# Editing a nanobody against a DUF2283 protein

The target, a DUF2283 domain-containing protein from Micrococcaceae, had this sequence: MKMTFDAEVCAAYIQLASEIATVDDSWPLDGFIAGIDDVIVDLNADRNVLGIEILGKYGDGPEIILAAIADGSVANALAAEGFDCPELRGNPDITIQLIN

The starting nanobody was: QVQLVESGGGLVQAGGSLRLSCAASGRRFGRITLAWFRQAPGKEREFVAAVNVNGPATYADSVKGRFTISRDNAKNTVFLQMNSLKPEDTAVYYCAARRGGILRESERTYHYWGQGTQVTVSS

Structure prediction before any mutation:
């Protein structure tokens, strides 16, 4: 699984759809994840998940985001709002691409 | 949680210039992307420009080269400099904000909206 990380804005993106379609809606998750400022779900017009944006704290690297994925916090927050993302369960193997 | 107040709209002759401002307040979370949208009578609201906290910006094709979006992070203010205005630019201009740093063009990806400011370009 590929995650991009932009150090200038301390944000990661995970593309879950095999091809990025037009983002029709962004749904910011409610709830608290330690070390994570925000999680935003990108949806197509049919409300299928295209990808997720994970916003870390300013000055942090991607390690805190990886920890929140690995411990299930991100998948649990998604599920609490009705988004089933099985790719994020079970401590997925993530390749980081640094951008910017 | 975020309040947006637009200003700077008005009546201007074709070929003229106008500068819009939008003050953002009440923000409690990290990075916010700021944008301008516009809506002409009888048309759907359309994307104009967006800018993130570090200054990268994107523009609708119809305004590229004529409009410039910018922000002052210390004052939580976004600006839209509009040059070479055309009658087709006549619209209510809305300031919008989204949680997150990715530049998005769909209005549904923006979570907070101002009440709008009218721009009228006369021929």

The site lay across several target strands and their adjoining loops. Acidic residues, including D6, E8, D24, D25, D37, D38, D42 and E53, were interspersed with the hydrophobic or aromatic V9, Y13, V23, P28, L55 and Y58. All structures and binding effects described here were predicted by a model, and none is an experimental result. Numbering is sequential along each chain and follows no antibody scheme. Every edit was made in the nanobody, and each round was compared with the running best, initially the starting design.

Round 1. G30→A + R104→T gave a poorer predicted binder, which was discarded. In CDR1, G30 had only grazed target D37, while R104 in CDR3 had formed a salt bridge with target D42. Threonine is short and uncharged, so losing that bridge was a plausible cause, but the variant had no reliable pose in which to check.

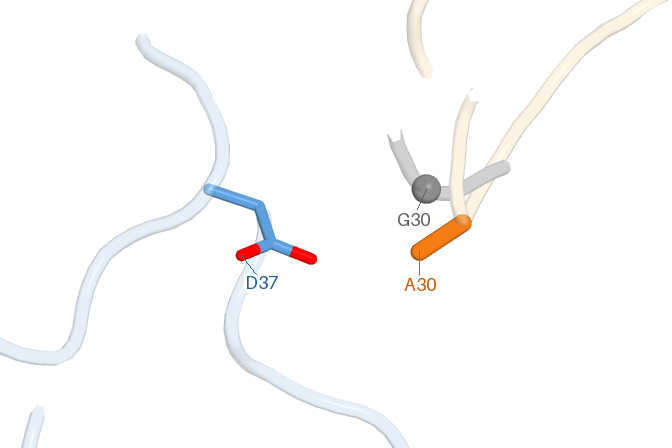
G30→A near target D37, overlaid on the earlier pose, with the old side chain gray, the new one orange and target residues blue. Throughout, dashed lines are the polar contacts of just the one model drawn; the description keeps to bonds found in a majority of the models.

Round 2. R31→W + R99→Y also made a poorer predicted binder and was dropped. R31 in CDR1 had rested against target L55 and Y58, and R99 in CDR3 had touched target P28 and paired with target D38. Neutral aromatic rings cannot form salt bridges, although with the variant's placement uncertain, their actual contacts were unknown.

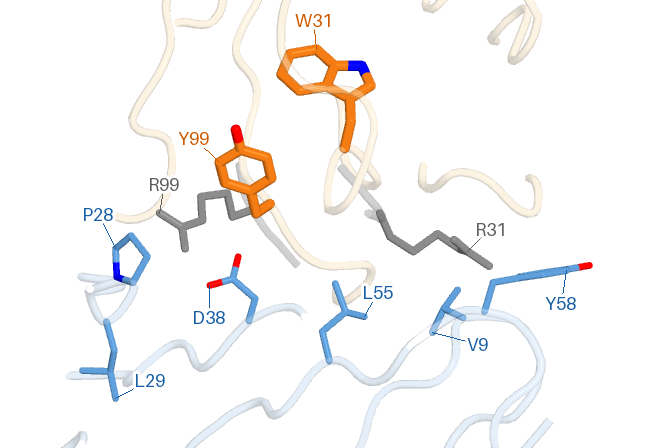
R31→W + R99→Y overlaid on the earlier pose, near target P28, D38, L55 and Y58.

Round 3. With R28→N + N54→R, the nanobody was a better predicted binder and became the running best. Position 28 in CDR1 made no lasting contact in either form. In CDR2, N54 had merely brushed target E8 and V9, whereas R54 formed salt bridges with target D6 and E8 and a hydrogen bond to target N100. Placing a long cation among these acids was the likelier source of the gain, though contacts also shifted in the other loops.

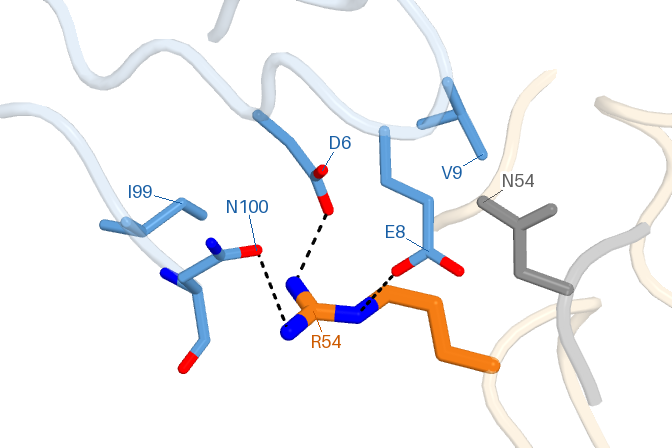
N54→R with target D6, E8, V9 and N100.

Round 4. G30→R + I102→R produced a better predicted binder, and both edits were kept. G30 had offered a backbone hydrogen bond to target Y58; R30 still bonded to that residue and added a salt bridge to target E8. In CDR3, I102 had lain against target Y13 and E53, and R102 retained the Y13 contact. Extra positive charge probably suited the acidic surface, but the two contributions could not be separated.

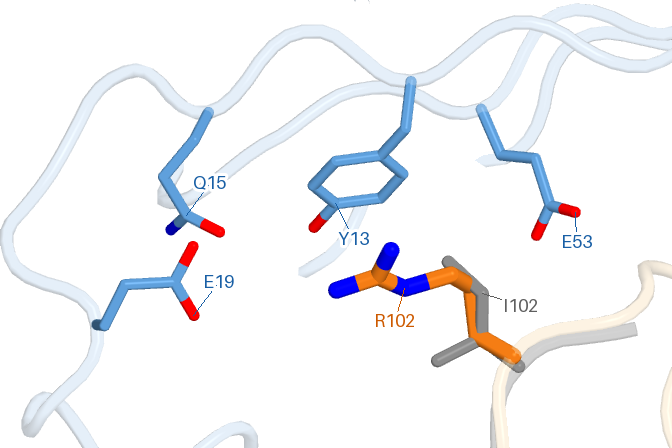
I102→R with target Y13 and E53.

Round 5. A better predicted binder came from G101→H + R104→Y, which became the running best. In CDR3, H101 preserved the glycine's backbone hydrogen bond to target E53 and added contact with target V9 and L55. Y104 stayed against target V23, gave up a hydrogen bond to target Y13, and replaced the salt bridge to target D42 with a hydrogen bond and close packing. Meanwhile, the nanobody's R30 lost its bridge to target E8. Rings that covered hydrophobic surface apparently made up for the lost ion pairs.

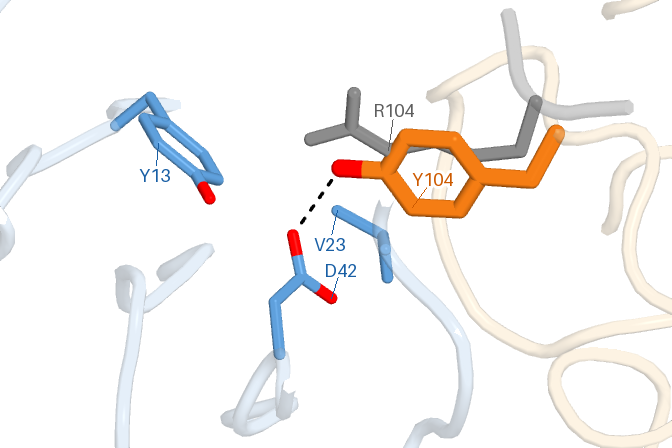
R104→Y with target Y13, V23 and D42.

Round 6. R54→G + H111→A yielded a far poorer predicted binder and was rejected. R54 had bridged target D6 and E8, while H111 in CDR3 had hydrogen-bonded to target S26 and leaned on target P28. Neither small replacement kept a stable contact, so the nanobody probably lost support at two separate parts of the site.

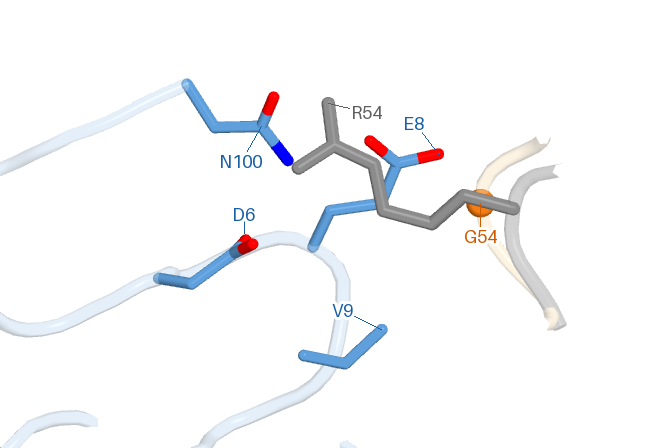
R54→G with target D6, E8 and V9.

Round 7. After R27→F + T109→W, the design was a far poorer predicted binder and was set aside. R27 in CDR1 had been marginally in contact with target D38, whereas T109 in CDR3 had fitted against target V23, D25 and S26. Tryptophan may have been too bulky for that spot, but no dependable pose emerged to show it.

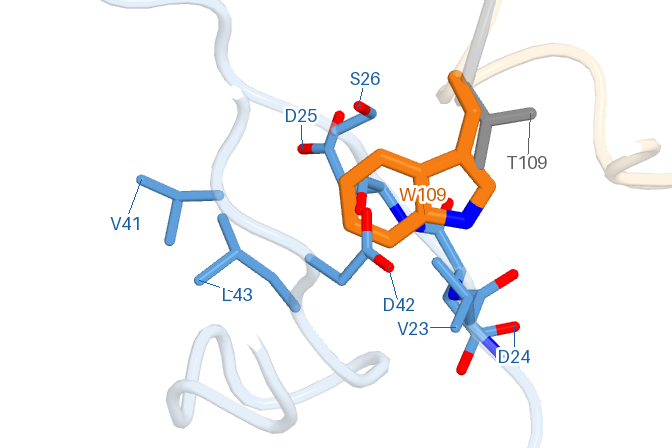
T109→W overlaid on the earlier pose, near target V23, D25 and S26.

Round 8. R27→K + G100→I was a far poorer predicted binder too, and was not kept. Lysine preserved the charge near target D38. G100 in CDR3 had sat just within reach of target I40, E53 and L55, where a branched side chain might have crowded the interface or distorted the loop. This remained conjecture, since the variant could not be placed with confidence.

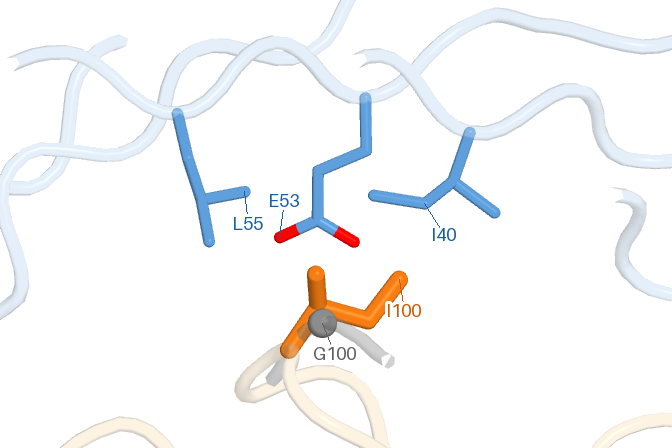
G100→I with target I40, E53 and L55.

Round 9. T58→L + R102→M left the design neither a better nor a poorer predicted binder, and the running best stood. Position 58 in CDR2 stayed clear of the target. R102 had by now been touching target Y13 and E53 and pairing with target D42, while methionine only skimmed Y13 and E53. Those interactions seemed dispensable, or were offset by a new hydrogen bond from the nanobody's R54 to the backbone of target N100.

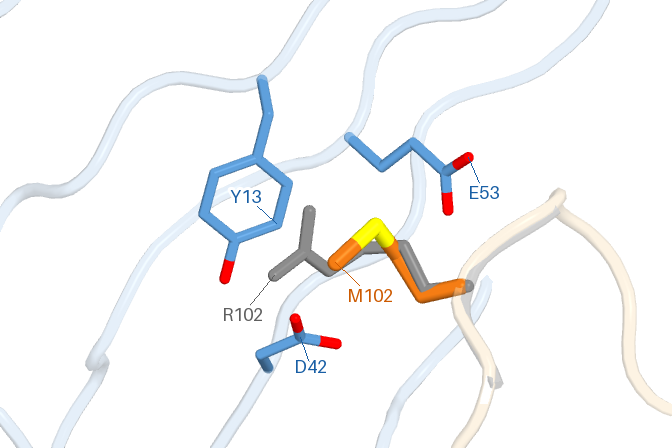
R102→M with target Y13, D42 and E53.

Round 10. The pair R98→Q + H111→Y made a poorer predicted binder and went no further. R98 in CDR3 had bridged target D42 and E53 and hydrogen-bonded to target S26; glutamine held none of these. Y111 exchanged the histidine's bond to target S26 for one to target D25 and lay against target W27 and P28. Because position 111 stayed engaged, the loss of charge at 98 was the more likely culprit.

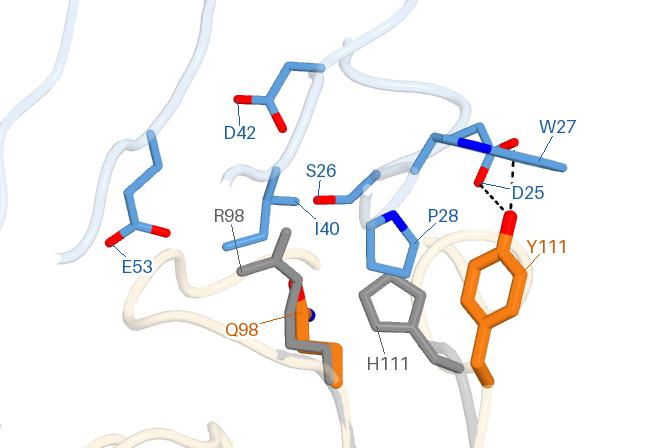
R98→Q + H111→Y with target D25, S26, W27, P28, D42 and E53.

Round 11. R99→E + H101→N resulted in a far poorer predicted binder, which was discarded. R99 had touched target P28, bonded to the backbone of target L29 and paired with target D38. Glutamate lost all this and put a negative charge beside that aspartate, presumably repelling it. N101 kept the histidine's contacts with target V9 and E53 but no longer reached target L55.

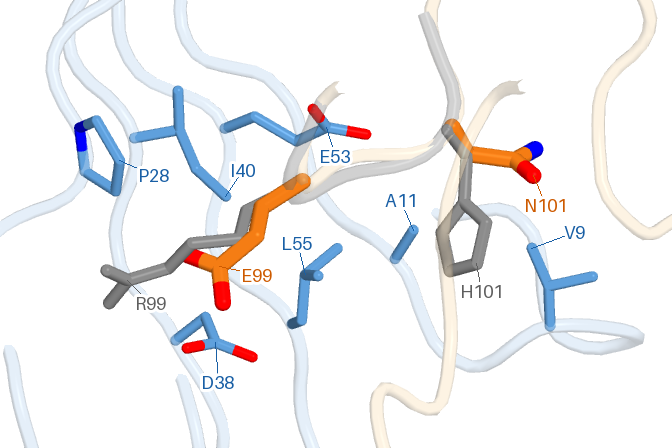
R99→E + H101→N with target V9, P28, D38, E53 and L55.

Round 12. R31→I + R99→Y gave a far poorer predicted binder and was dropped. R31 had been hydrogen-bonding to the backbone of target V9 and G56, pairing with target D37 and resting against target L55 and Y58. Isoleucine, with no polar tip, made no consistent contact. Y99 touched target I40 in place of the arginine's partners, target P28, L29 and D38. Hydrophobic surface seemed a weak substitute for these polar networks.

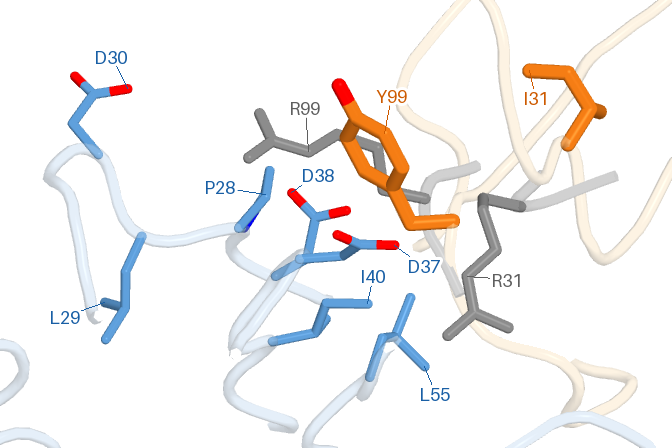
R31→I + R99→Y with target P28, L29, D37, D38, I40 and L55.

Round 13. Carrying R31→Q + V53→P, the nanobody was a poorer predicted binder, so the running best was retained. Glutamine reproduced the hydrogen bonds to the backbone of target V9 and G56 and the contact with target L55 and Y58, but not the bridge to target D37. In CDR2, P53 settled against target V9, which valine had only grazed. Either the missing charge or proline's constraint on the loop could have been responsible.

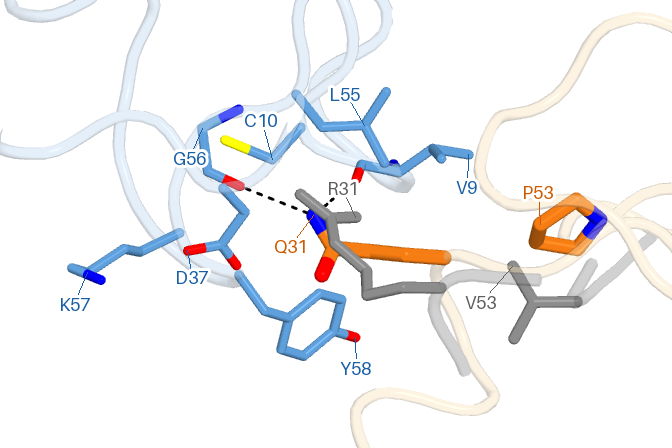
R31→Q + V53→P with target V9, D37, L55, G56 and Y58.

Round 14. R31→W + R54→L led to a far poorer predicted binder and was rejected. The nanobody adopted a different pose, with W31 against target E8 and V9 and L54 out of contact. The arginines' salt bridges to target D37, D6 and E8 were gone, suggesting that they had helped set the orientation.

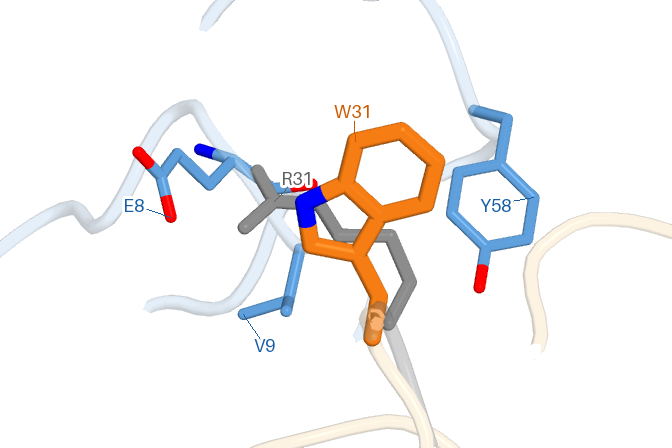
R31→W with target E8, V9 and Y58, with the old binder overlaid on the new pose.

Round 15. A far poorer predicted binder followed from R31→Y + Y104→V, and neither edit was kept. Y31 touched target L55 and bonded to the backbone of target G56 and Y58, but lost the arginine's links to target V9 and D37. V104 retained contact with target V23 but not target D42. Like the earlier threonine, valine was probably too short to serve both.

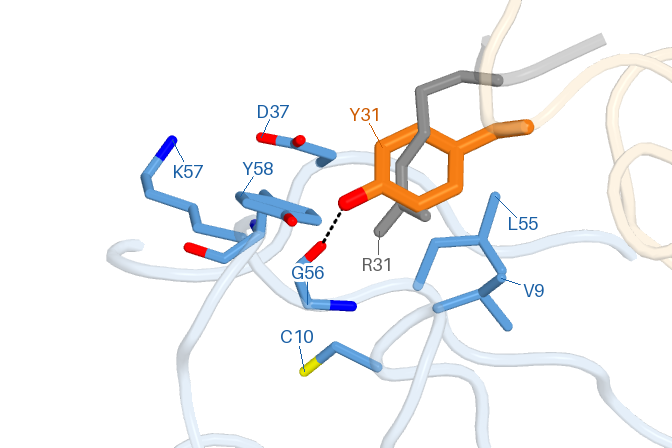
R31→Y with target V9, D37, L55, G56 and Y58.

Round 16. R54→F + R99→V was a poorer predicted binder and was set aside. F54 lay against target E8, V9 and Y58, and V99 against target D38 and I40. Both stayed in the interface, yet their packing apparently did not repay the lost salt bridges to target D6, E8 and D38.

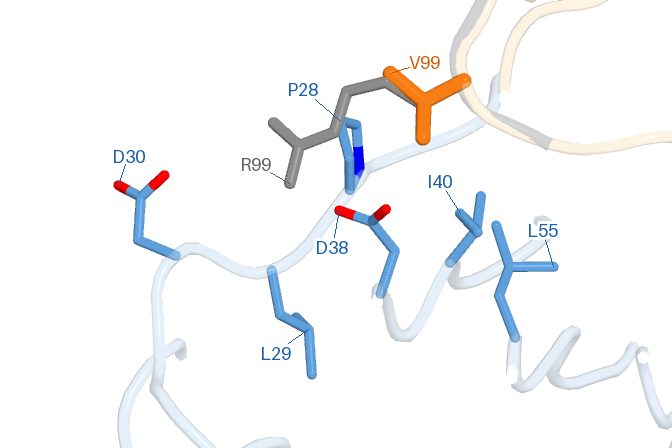
R99→V with target P28, L29, D38 and I40.

Round 17. R30→W + T109→H made a far poorer predicted binder, which was discarded. R30 had rested on target Y58 and bonded to it through the backbone, and T109 had fitted against target V23, D25 and S26. The variant had no trustworthy pose. A ring at 109 had again accompanied a large loss, hinting at limited room, though the edit at 30 could also have been responsible.

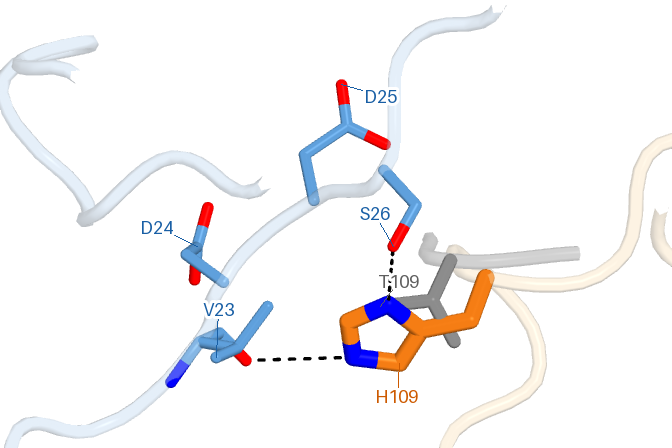
T109→H with target V23, D24, D25 and S26.

Round 18. R98→K + S106→G produced a better predicted binder and became the running best. K98 only brushed target S26 and E53, giving up the arginine's hydrogen bond to S26 and its bridges to target D42 and E53. G106 in CDR3 lost the serine's contact with target D24. The nanobody's H111 gained contacts with target D25 and W27, but the contacts did not readily explain the improvement. Unlike the earlier glutamine, lysine kept a positive charge, and glycine may have let the loop relax.

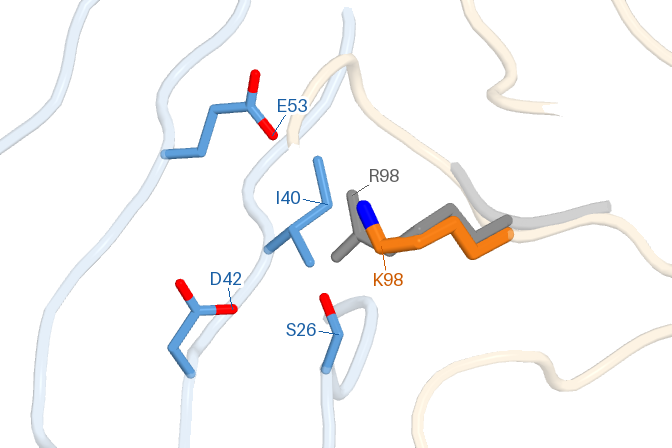
R98→K with target S26, D42 and E53.

This was the best design overall, a far better predicted binder than the start, with a confidently modelled interface. It carried R28→N + G30→R + N54→R + R98→K + G101→H + I102→R + R104→Y + S106→G.

Its sequence was: QVQLVESGGGLVQAGGSLRLSCAASGRNFRRITLAWFRQAPGKEREFVAAVNVRGPATYADSVKGRFTISRDNAKNTVFLQMNSLKPEDTAVYYCAAKRGHRLYEGERTYHYWGQGTQVTVSS

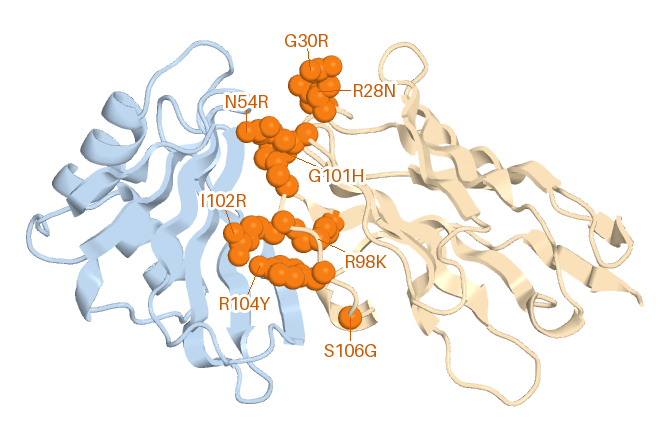
The final complex, with the target pale blue, the nanobody pale orange and side chains that differ from the start as orange spheres.

Edits always came in pairs, so the preferences at single positions were inferences. The predictions favored arginine at three nanobody positions above all: 31, spanning target D37, L55, Y58 and the nearby backbone; 54, against target D6 and E8; and 99, beside target P28 and D38. A positive charge also seemed useful at 98, where lysine sufficed. R30 and R102 were retained on weaker evidence, and R108, never edited, paired with target D24.

Between these charges, the predictions favored rings able to pack and hydrogen-bond: histidine at 101 over target V9 and L55, tyrosine at 104 between target V23 and D42, and histidine at 111 by target D25, W27 and P28. Small residues appeared to suit 100 and 109. The changes to avoid, by the same predictions, were neutral replacements at 31, 54, 98 or 99, an acid facing target D38, short side chains at 104 or 111, and added bulk at 100 or 109.